# Nanobody substitutions against a Planctomycetia cupin domain protein

Target, a cupin domain protein from Planctomycetia: MSEHNFQIRQLSDELQPPESGKQNVVLTDDDNTKVVLFAFAAGDGLKEHVAPLPAIIQIIKGEAELTVGEETVAGKPGTWIQMAAKTPHSIKASTPLVMLLTLLK

Starting nanobody (VHH): EVQLVESGGGVVQPGGSLRLSCAASGSTISNYNMYWYRQAAGIERELIATILNNGDTVYVDSVKGRFTISRDNSENTMYLQMNSLRAEDTGLYYCAANRGDPGDWDQYWGQGTLVTVSS

Computed backbone of the complex, before any changes:
């Protein structure tokens, strides 16, 4: 956390997708939210799972096939997904992908 | 880091029951979200049951009412009770665990236990 009461980021510049696998950086982790920026190589992602917190996913760069509940979503920059706790979801990068995850505590 | 070993797989007739175990070592399971996945031949692994670190459980529709996930923190072991088994339940069953923390998004896997449902 910076020493200011705010942060300003250019998310598309913060993290480059690796040649294989995934990387992440935690932008904020306080009492109210946890915000993590992910970068995935094409073909990588997160297998279907559930998590205990409500979440918001935003695609920043690249394209992905996402599943949320029973819906399949072709994700692209600007795709925004809000989901309740315990909603099954998966992400598979179609191209090198940057996405932002916000967890609501 | 946690290490996971499944056991309890076998051959059973349709309508039968099996209980799978997932024994953990290296860390206590109380701090992990834990999962059962299954993989039929030629298909990607599918999530079928979850037990979150707070005890909440989530199931996919195809196993609701037939399968029960549970854990015993004192034995450091997760279980899957499978009742009313069907031929389509045949596959490799994997347990998995993660801390539920996106900043530490490592998922640990067992090596799988085979369940065959055939007459």
């Amino acid at each position: 956390m910076s020493e200011h009461n705010f942060q300003i980021r250019q998310l598309s510049d913060e993290l480059q997708p690796p040649e294989s696998g995934k990387q992440n950086v935690v932008l904020t982790d306080d009492d109210n939210t946890k915000v993590v920026l992910f970068a995935f190589a094409a073909g990588d992602g997160l297998k279907e799972h559930v998590a205990p917190l409500p979440a918001i996913i935003q695609i920043i760069k690249g394209e992905a096939e996402l599943t949320v509940g029973e819906e399949t979503v072709a994700g692209k920059p600007g795709t925004w997904i809000q989901m309740a706790a315990k909603t099954p979801h998966s992400i598979k990068a179609s191209t090198p992908l940057v996405m932002l995850l916000t967890l609501l505590k | 880091e946690v290490q996971l070993v499944e056991s309890g797989g076998g051959v059973v007739q349709p309508g039968g029951s099996l209980r799978l175990s997932c024994a953990a070592s290296g860390s206590t399971i109380s701090n992990y979200n834990m999962y059962w996945y299954r993989q039929a031949a030629g298909i990607e692994r599918e999530l079928i049951a979850t037990i979150l670190n707070n005890g909440d459980t989530v199931y996919v529709d195809s196993v609701k009412g037939r399968f029960t996930i549970s854990r015993d923190n004192s034995e450091n072991t997760m279980y899957l009770q499978m009742n009313s088994l069907r031929a389509e339940d045949t596959g490799l069953y994997y347990c998995a665990a993660n801390r539920g923390d996106p900043g530490d998004w490592d998922q640990y896997w067992g090596q799988g236990t085979l369940v065959t449902v055939s007459s």

The target site combined a hydrophobic strand surface (Val36, Phe38, Leu101, Leu103) with a loop running from Leu46 to Pro52, and included Lys22, Lys34, Lys47 and Lys86. The binder's CDR3 covered the strands, while CDR1, CDR2 and framework residues lay along the loop. Numbering is sequential along each chain and follows no antibody scheme.

All structures and binding outcomes here were computed, not measured. Each variant was built on the baseline, meaning the best design so far, and compared with it.

## The CDR2 face

The first variant, p.Asp56Trp/p.Val58Phe, was predicted to be a far looser binder than the starting design. Binder Asp56 had formed a salt bridge with target Lys86, and binder Val58 had rested against target Val50 and Lys86. The variant could not be placed reliably. Lost charge pairing and crowding by two aromatic rings were both possible causes.

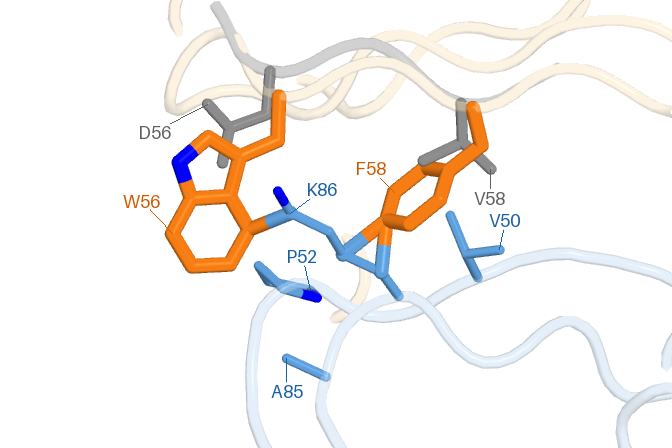
The p.Asp56Trp/p.Val58Phe pair near target Val50, Pro52 and Lys86, with old side chains gray, new ones orange and target residues blue. Dashes in these pictures mark polar contacts in a single prediction; the description keeps to bonds found in a majority of the models.

Taken as a pair, p.Thr50Val/p.Asp106Arg appeared to favor binding in the model and became the baseline. Binder position 50 touched target Val50 before and after, position 106 had no stable partner either way, and binder Leu47 lost contact with target His49. Replacing a hydroxyl with a methyl may have suited the hydrophobic neighbor, but neither substitution was tested alone.

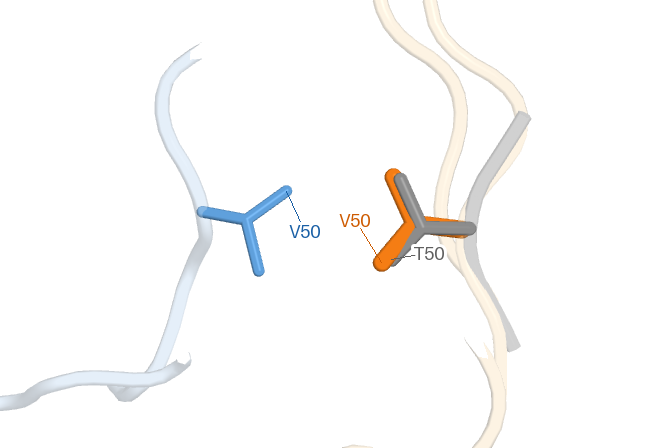
The binder's p.Thr50Val beside the target's own Val50.

## CDR3 at target Lys34, and CDR1

The modelled interface after p.Asp101Gln was plausibly less stable. Binder Asp101 had made a salt bridge with target Lys34, which the neutral glutamine only grazed. Binder Pro102 gained a backbone hydrogen bond to that lysine but lost contact with target Phe38, apparently a poor trade overall.

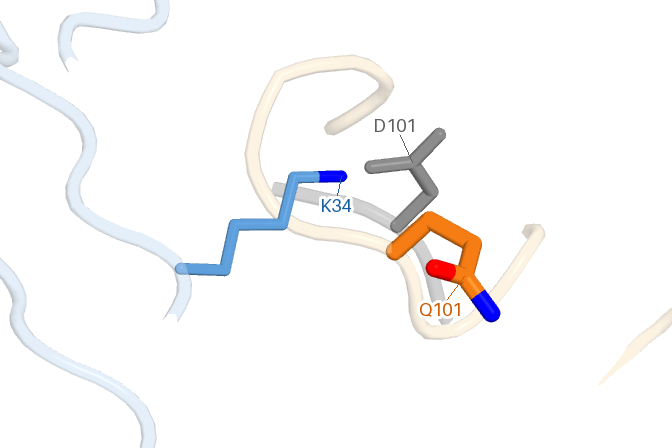
Binder p.Asp101Gln next to target Lys34.

The binder bearing p.Asp101Glu was predicted to stick less well than the baseline. Glutamate kept the salt bridge to target Lys34, yet binder Pro102 came away from target Phe38, and binder Val58 from target Val50. Charge alone thus seemed insufficient: the extra methylene may have shifted how the binder sat.

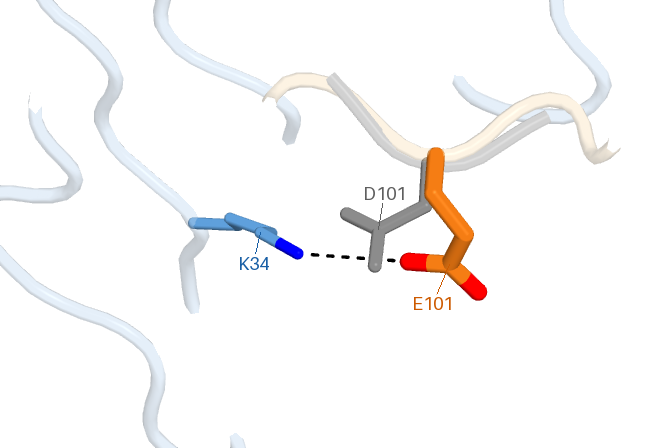
Binder p.Asp101Glu next to target Lys34.

With p.Tyr35His/p.Asp101Arg, the computed result was a much looser binder, with no trustworthy bound structure. In CDR1, Tyr35 had leaned on target His49 and hydrogen-bonded to the backbone of target Val50. Histidine may have been too short for that role, while arginine at 101 would have faced target Lys34 with a like charge. Either could have contributed.

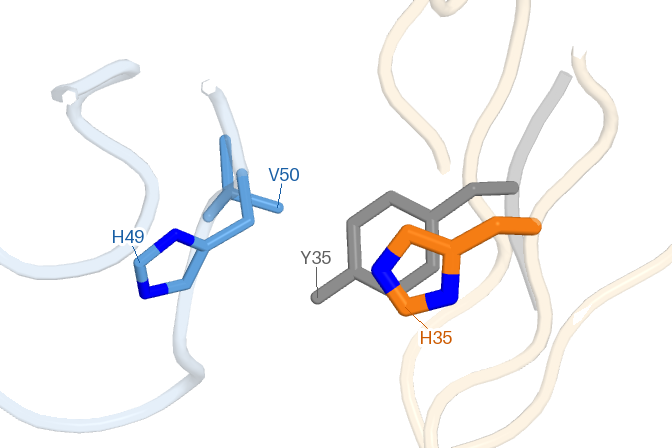
Binder p.Tyr35His with target His49 and Val50.

## Across CDR2 and CDR3

Together, p.Val50Tyr/p.Leu52Gln appeared to disfavor predicted binding strongly. Binder Val50 had met target Val50, and binder Leu52 had lain against target Pro52 and Lys86. No dependable arrangement emerged for the variant. A bulky ring and a polar amide could each have disrupted this largely nonpolar patch.

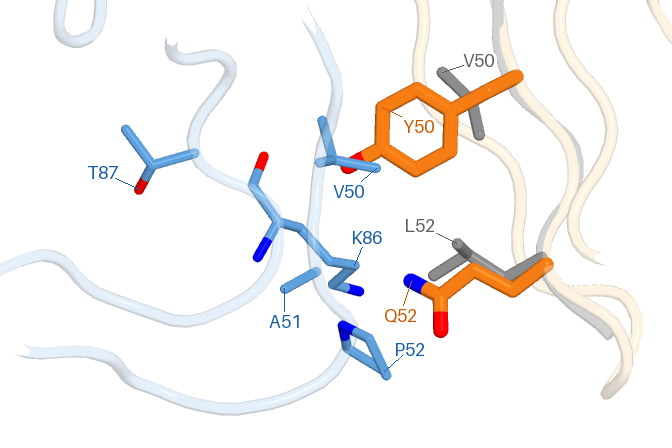
The p.Val50Tyr/p.Leu52Gln variant laid onto the earlier design's pose, near target Val50, Pro52 and Lys86.

After p.Asp56Arg/p.Gly103Glu, the interface was predicted to be far less stable, and its geometry was uncertain. Arginine reversed the charge that had paired with target Lys86. Binder Gly103 had skimmed target Asn24, Val26, Lys34 and Val36, where there was probably little room for glutamate. The two effects could not be separated.

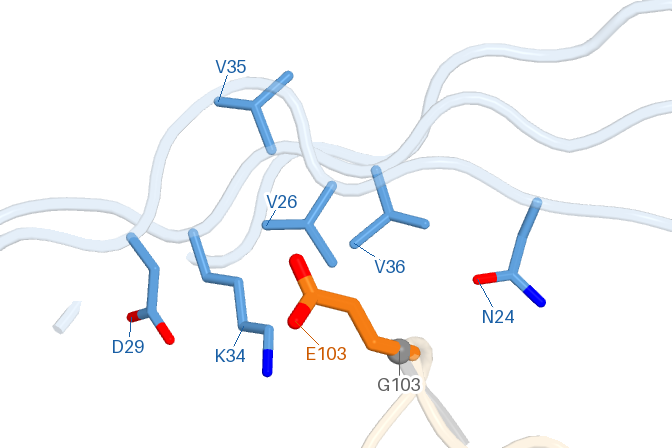
Binder p.Gly103Glu, overlaid on the earlier design's pose, among target Asn24, Val26, Lys34 and Val36.

The binder carrying p.Gln107Asp was computed to hold the target better than the baseline, and replaced it. Neither side chain at this CDR3 position made a lasting target contact, so the contacts did not explain the gain. Longer-range attraction to a lysine-rich site was one possibility.

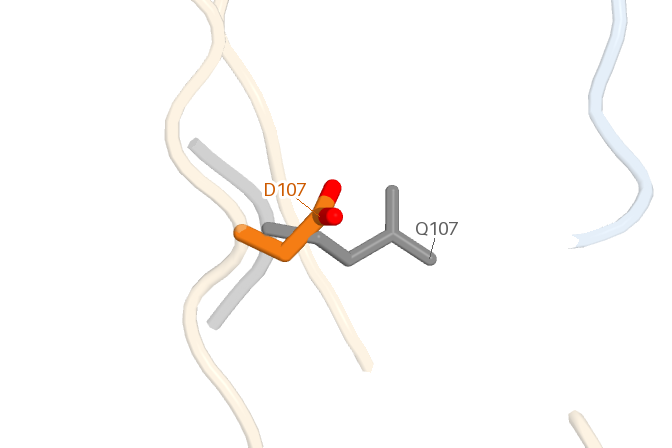
Binder p.Gln107Asp, with no target residue close enough to draw.

Next came p.Asp56Glu, which gave a binder predicted to be about as tight as the baseline and was not kept. Aspartate had both nestled against target Lys86 and formed a salt bridge with it, whereas glutamate retained only the packing. This suggested that the bridge itself was dispensable, at least while the position stayed acidic.

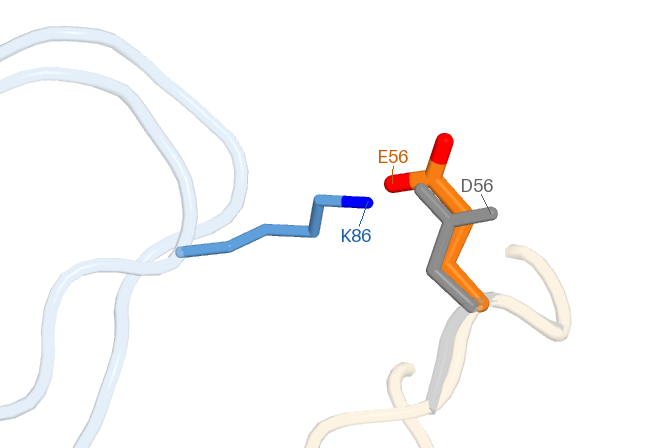
Binder p.Asp56Glu beside target Lys86.

In combination, p.Leu52Arg/p.Trp105Tyr appeared to work heavily against modelled binding, leaving no credible docked structure. Binder Leu52 had contacted target Val50, Pro52 and Lys86, and binder Trp105 had spanned target Lys22, Leu46 and His49. Arginine would have brought positive charge near a lysine, and tyrosine offered less ring surface than tryptophan, though their shares of the loss remained unknown.

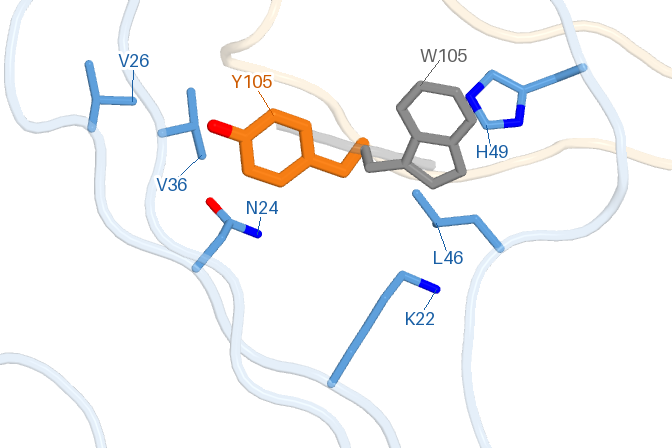
Binder p.Trp105Tyr, superimposed on the earlier design's pose, near target Lys22, Leu46 and His49.

## CDR3 between the target's loop and strands

The computed interface after p.Asn98Asp was plausibly more stable, and this variant became the baseline. Binder Asn98 had lacked a steady partner, but aspartate formed a salt bridge with target Lys47. Binder Tyr35, Tyr37 and Asp107 also closed against that lysine, although Tyr35 gave up its hydrogen bond to the target Val50 backbone. Adding a charge with almost no change in size seemed to organize a cluster around the lysine.

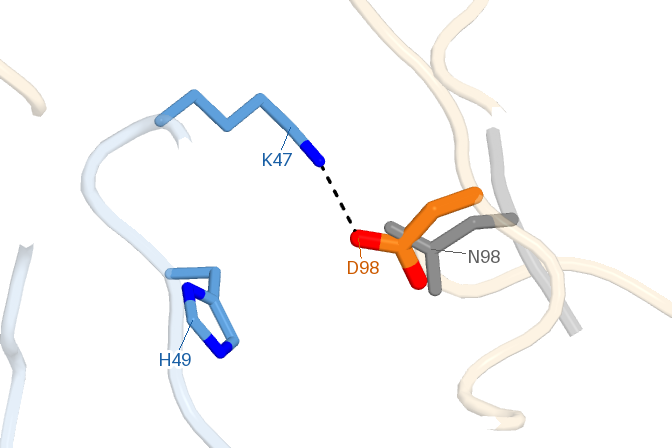
Binder p.Asn98Asp with target Lys47 and His49.

The binder bearing p.Asp98Trp/p.Pro102Met was expected to stick far worse than the baseline. Tryptophan lay against target His49 instead of bridging to target Lys47, and binder Tyr35 and Tyr37 also left that lysine. Binder Pro102 had covered target Lys34, Val36, Phe38, Leu101 and Leu103, whereas methionine held no stable contact. Binder Tyr35 regained its hydrogen bond, and binder Trp105 traded target Lys22 for Phe38. With two contact clusters disturbed, neither substitution could be singled out.

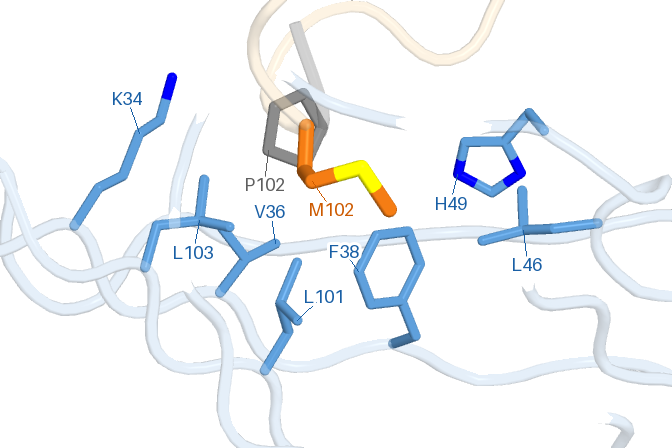
Binder p.Pro102Met near target Lys34, Val36, Phe38, Leu101 and Leu103.

For p.Asp101Trp, the prediction was a far looser binder than the baseline. Tryptophan lay against target Lys34 and Leu103 but could not keep the salt bridge. Binder Tyr35, Tyr37 and Asp98 also lost their hold on target Lys47, suggesting that the bulky ring disturbed more than its own neighborhood.

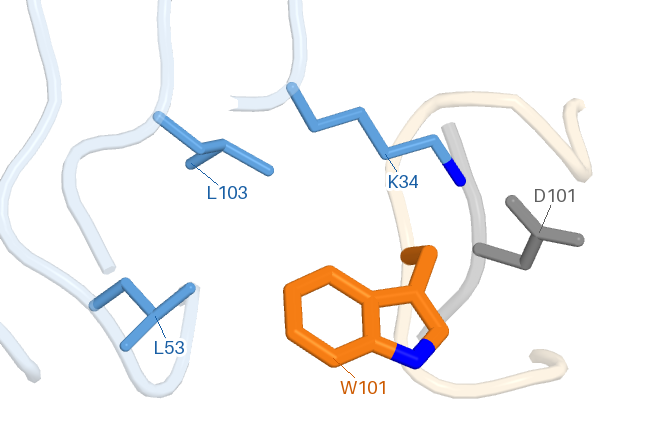
Binder p.Asp101Trp with target Lys34, Leu53 and Leu103.

## Along the target loop from Lys47 to Pro52

Taken on its own, p.Leu52Lys appeared to disfavor predicted binding sharply, and no reliable complex was obtained. Leucine had fitted against target Val50, Pro52 and Lys86. Lysine probably put a charge into nonpolar packing and close to another positive charge, consistent with the losses in the paired variants carrying glutamine or arginine here.

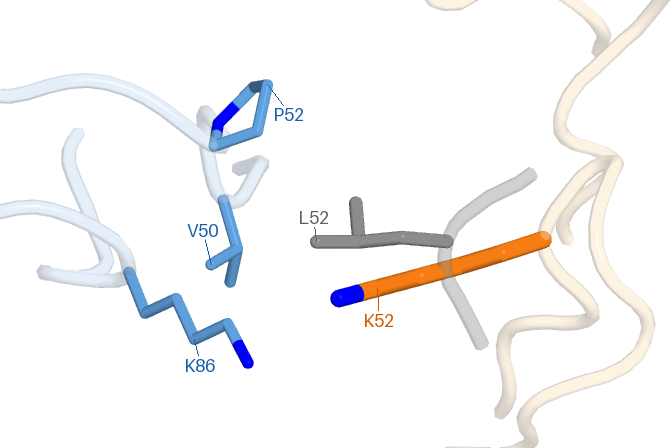
Binder p.Leu52Lys facing target Val50, Pro52 and Lys86.

After p.Tyr35Gln, the modelled interface was plausibly less stable. Binder Tyr35 had pressed against target Lys47 and His49, while glutamine merely brushed the lysine. Binder Leu47 recovered its contact with target His49, but that apparently did not make up for the missing aromatic surface.

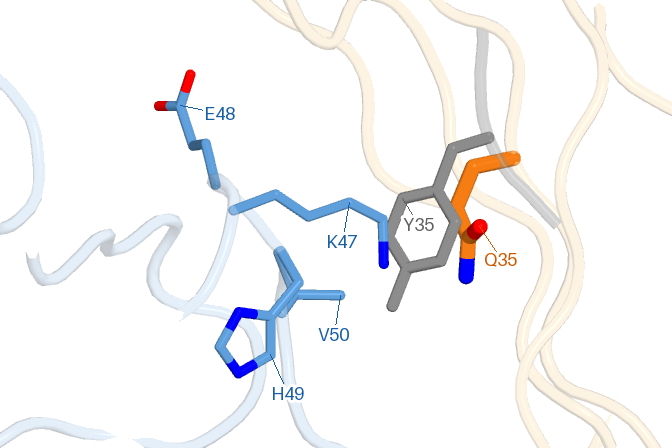
Binder p.Tyr35Gln along target Lys47, Glu48, His49 and Val50.

The binder with p.Ala96Leu was predicted to grip the target less well than the baseline. Both side chains, at the base of CDR3, made only glancing contact with target Lys47. However, that lysine lost its salt bridge to binder Asp98 and its packing with binder Tyr35. Target Val50 regained its backbone hydrogen bond with that tyrosine but lost contact with binder Leu52. The added bulk may have displaced neighboring residues.

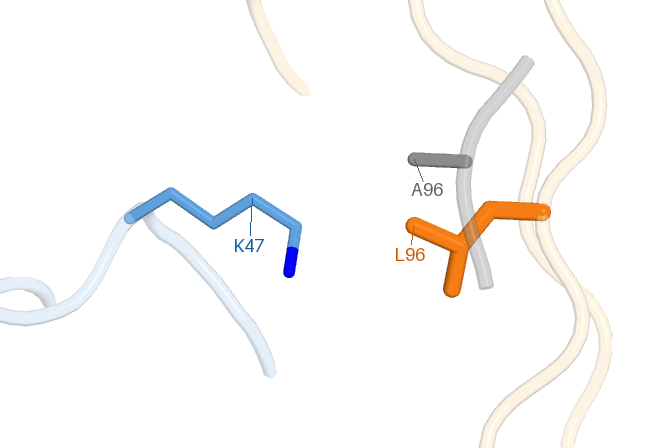
Binder p.Ala96Leu near target Lys47.

## The whole interface

The best design carried p.Thr50Val/p.Asn98Asp/p.Asp106Arg/p.Gln107Asp. It was predicted to bind far better than the start, with moderate confidence in the modelled interface.

Final sequence: EVQLVESGGGVVQPGGSLRLSCAASGSTISNYNMYWYRQAAGIERELIAVILNNGDTVYVDSVKGRFTISRDNSENTMYLQMNSLRAEDTGLYYCAADRGDPGDWRDYWGQGTLVTVSS

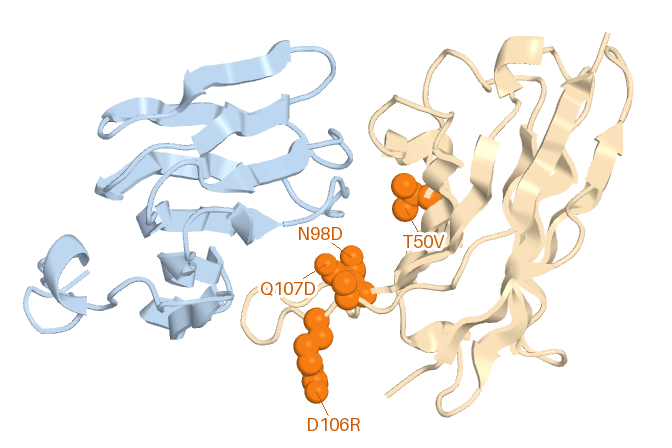
The final complex, with the target pale blue, the binder pale orange and side chains that differ from the start as orange spheres.

The predictions favored acidic binder residues opposite the target's lysines: Asp98 and Asp107 at Lys47, Asp101 at Lys34, and Asp56 at Lys86. Position 56 tolerated glutamate, whereas position 101 preferred aspartate to every alternative tried.

They also favored compact nonpolar residues in CDR2, with binder Val50, Leu52 and Val58 gathered around target Val50, and an aromatic Tyr35 against target Lys47 and His49. Binder Pro102 covered the hydrophobic strands and Trp105 reached target Lys22, Leu46 and His49. Binder positions 50, 58, 102, 103, 105 and 106 were only changed in pairs, so their individual preferences were less certain.

The changes to avoid, by these predictions, were positive charge facing the target's lysines, polar replacements for binder Leu52, and extra bulk at binder Ala96, Asp101 and probably Gly103.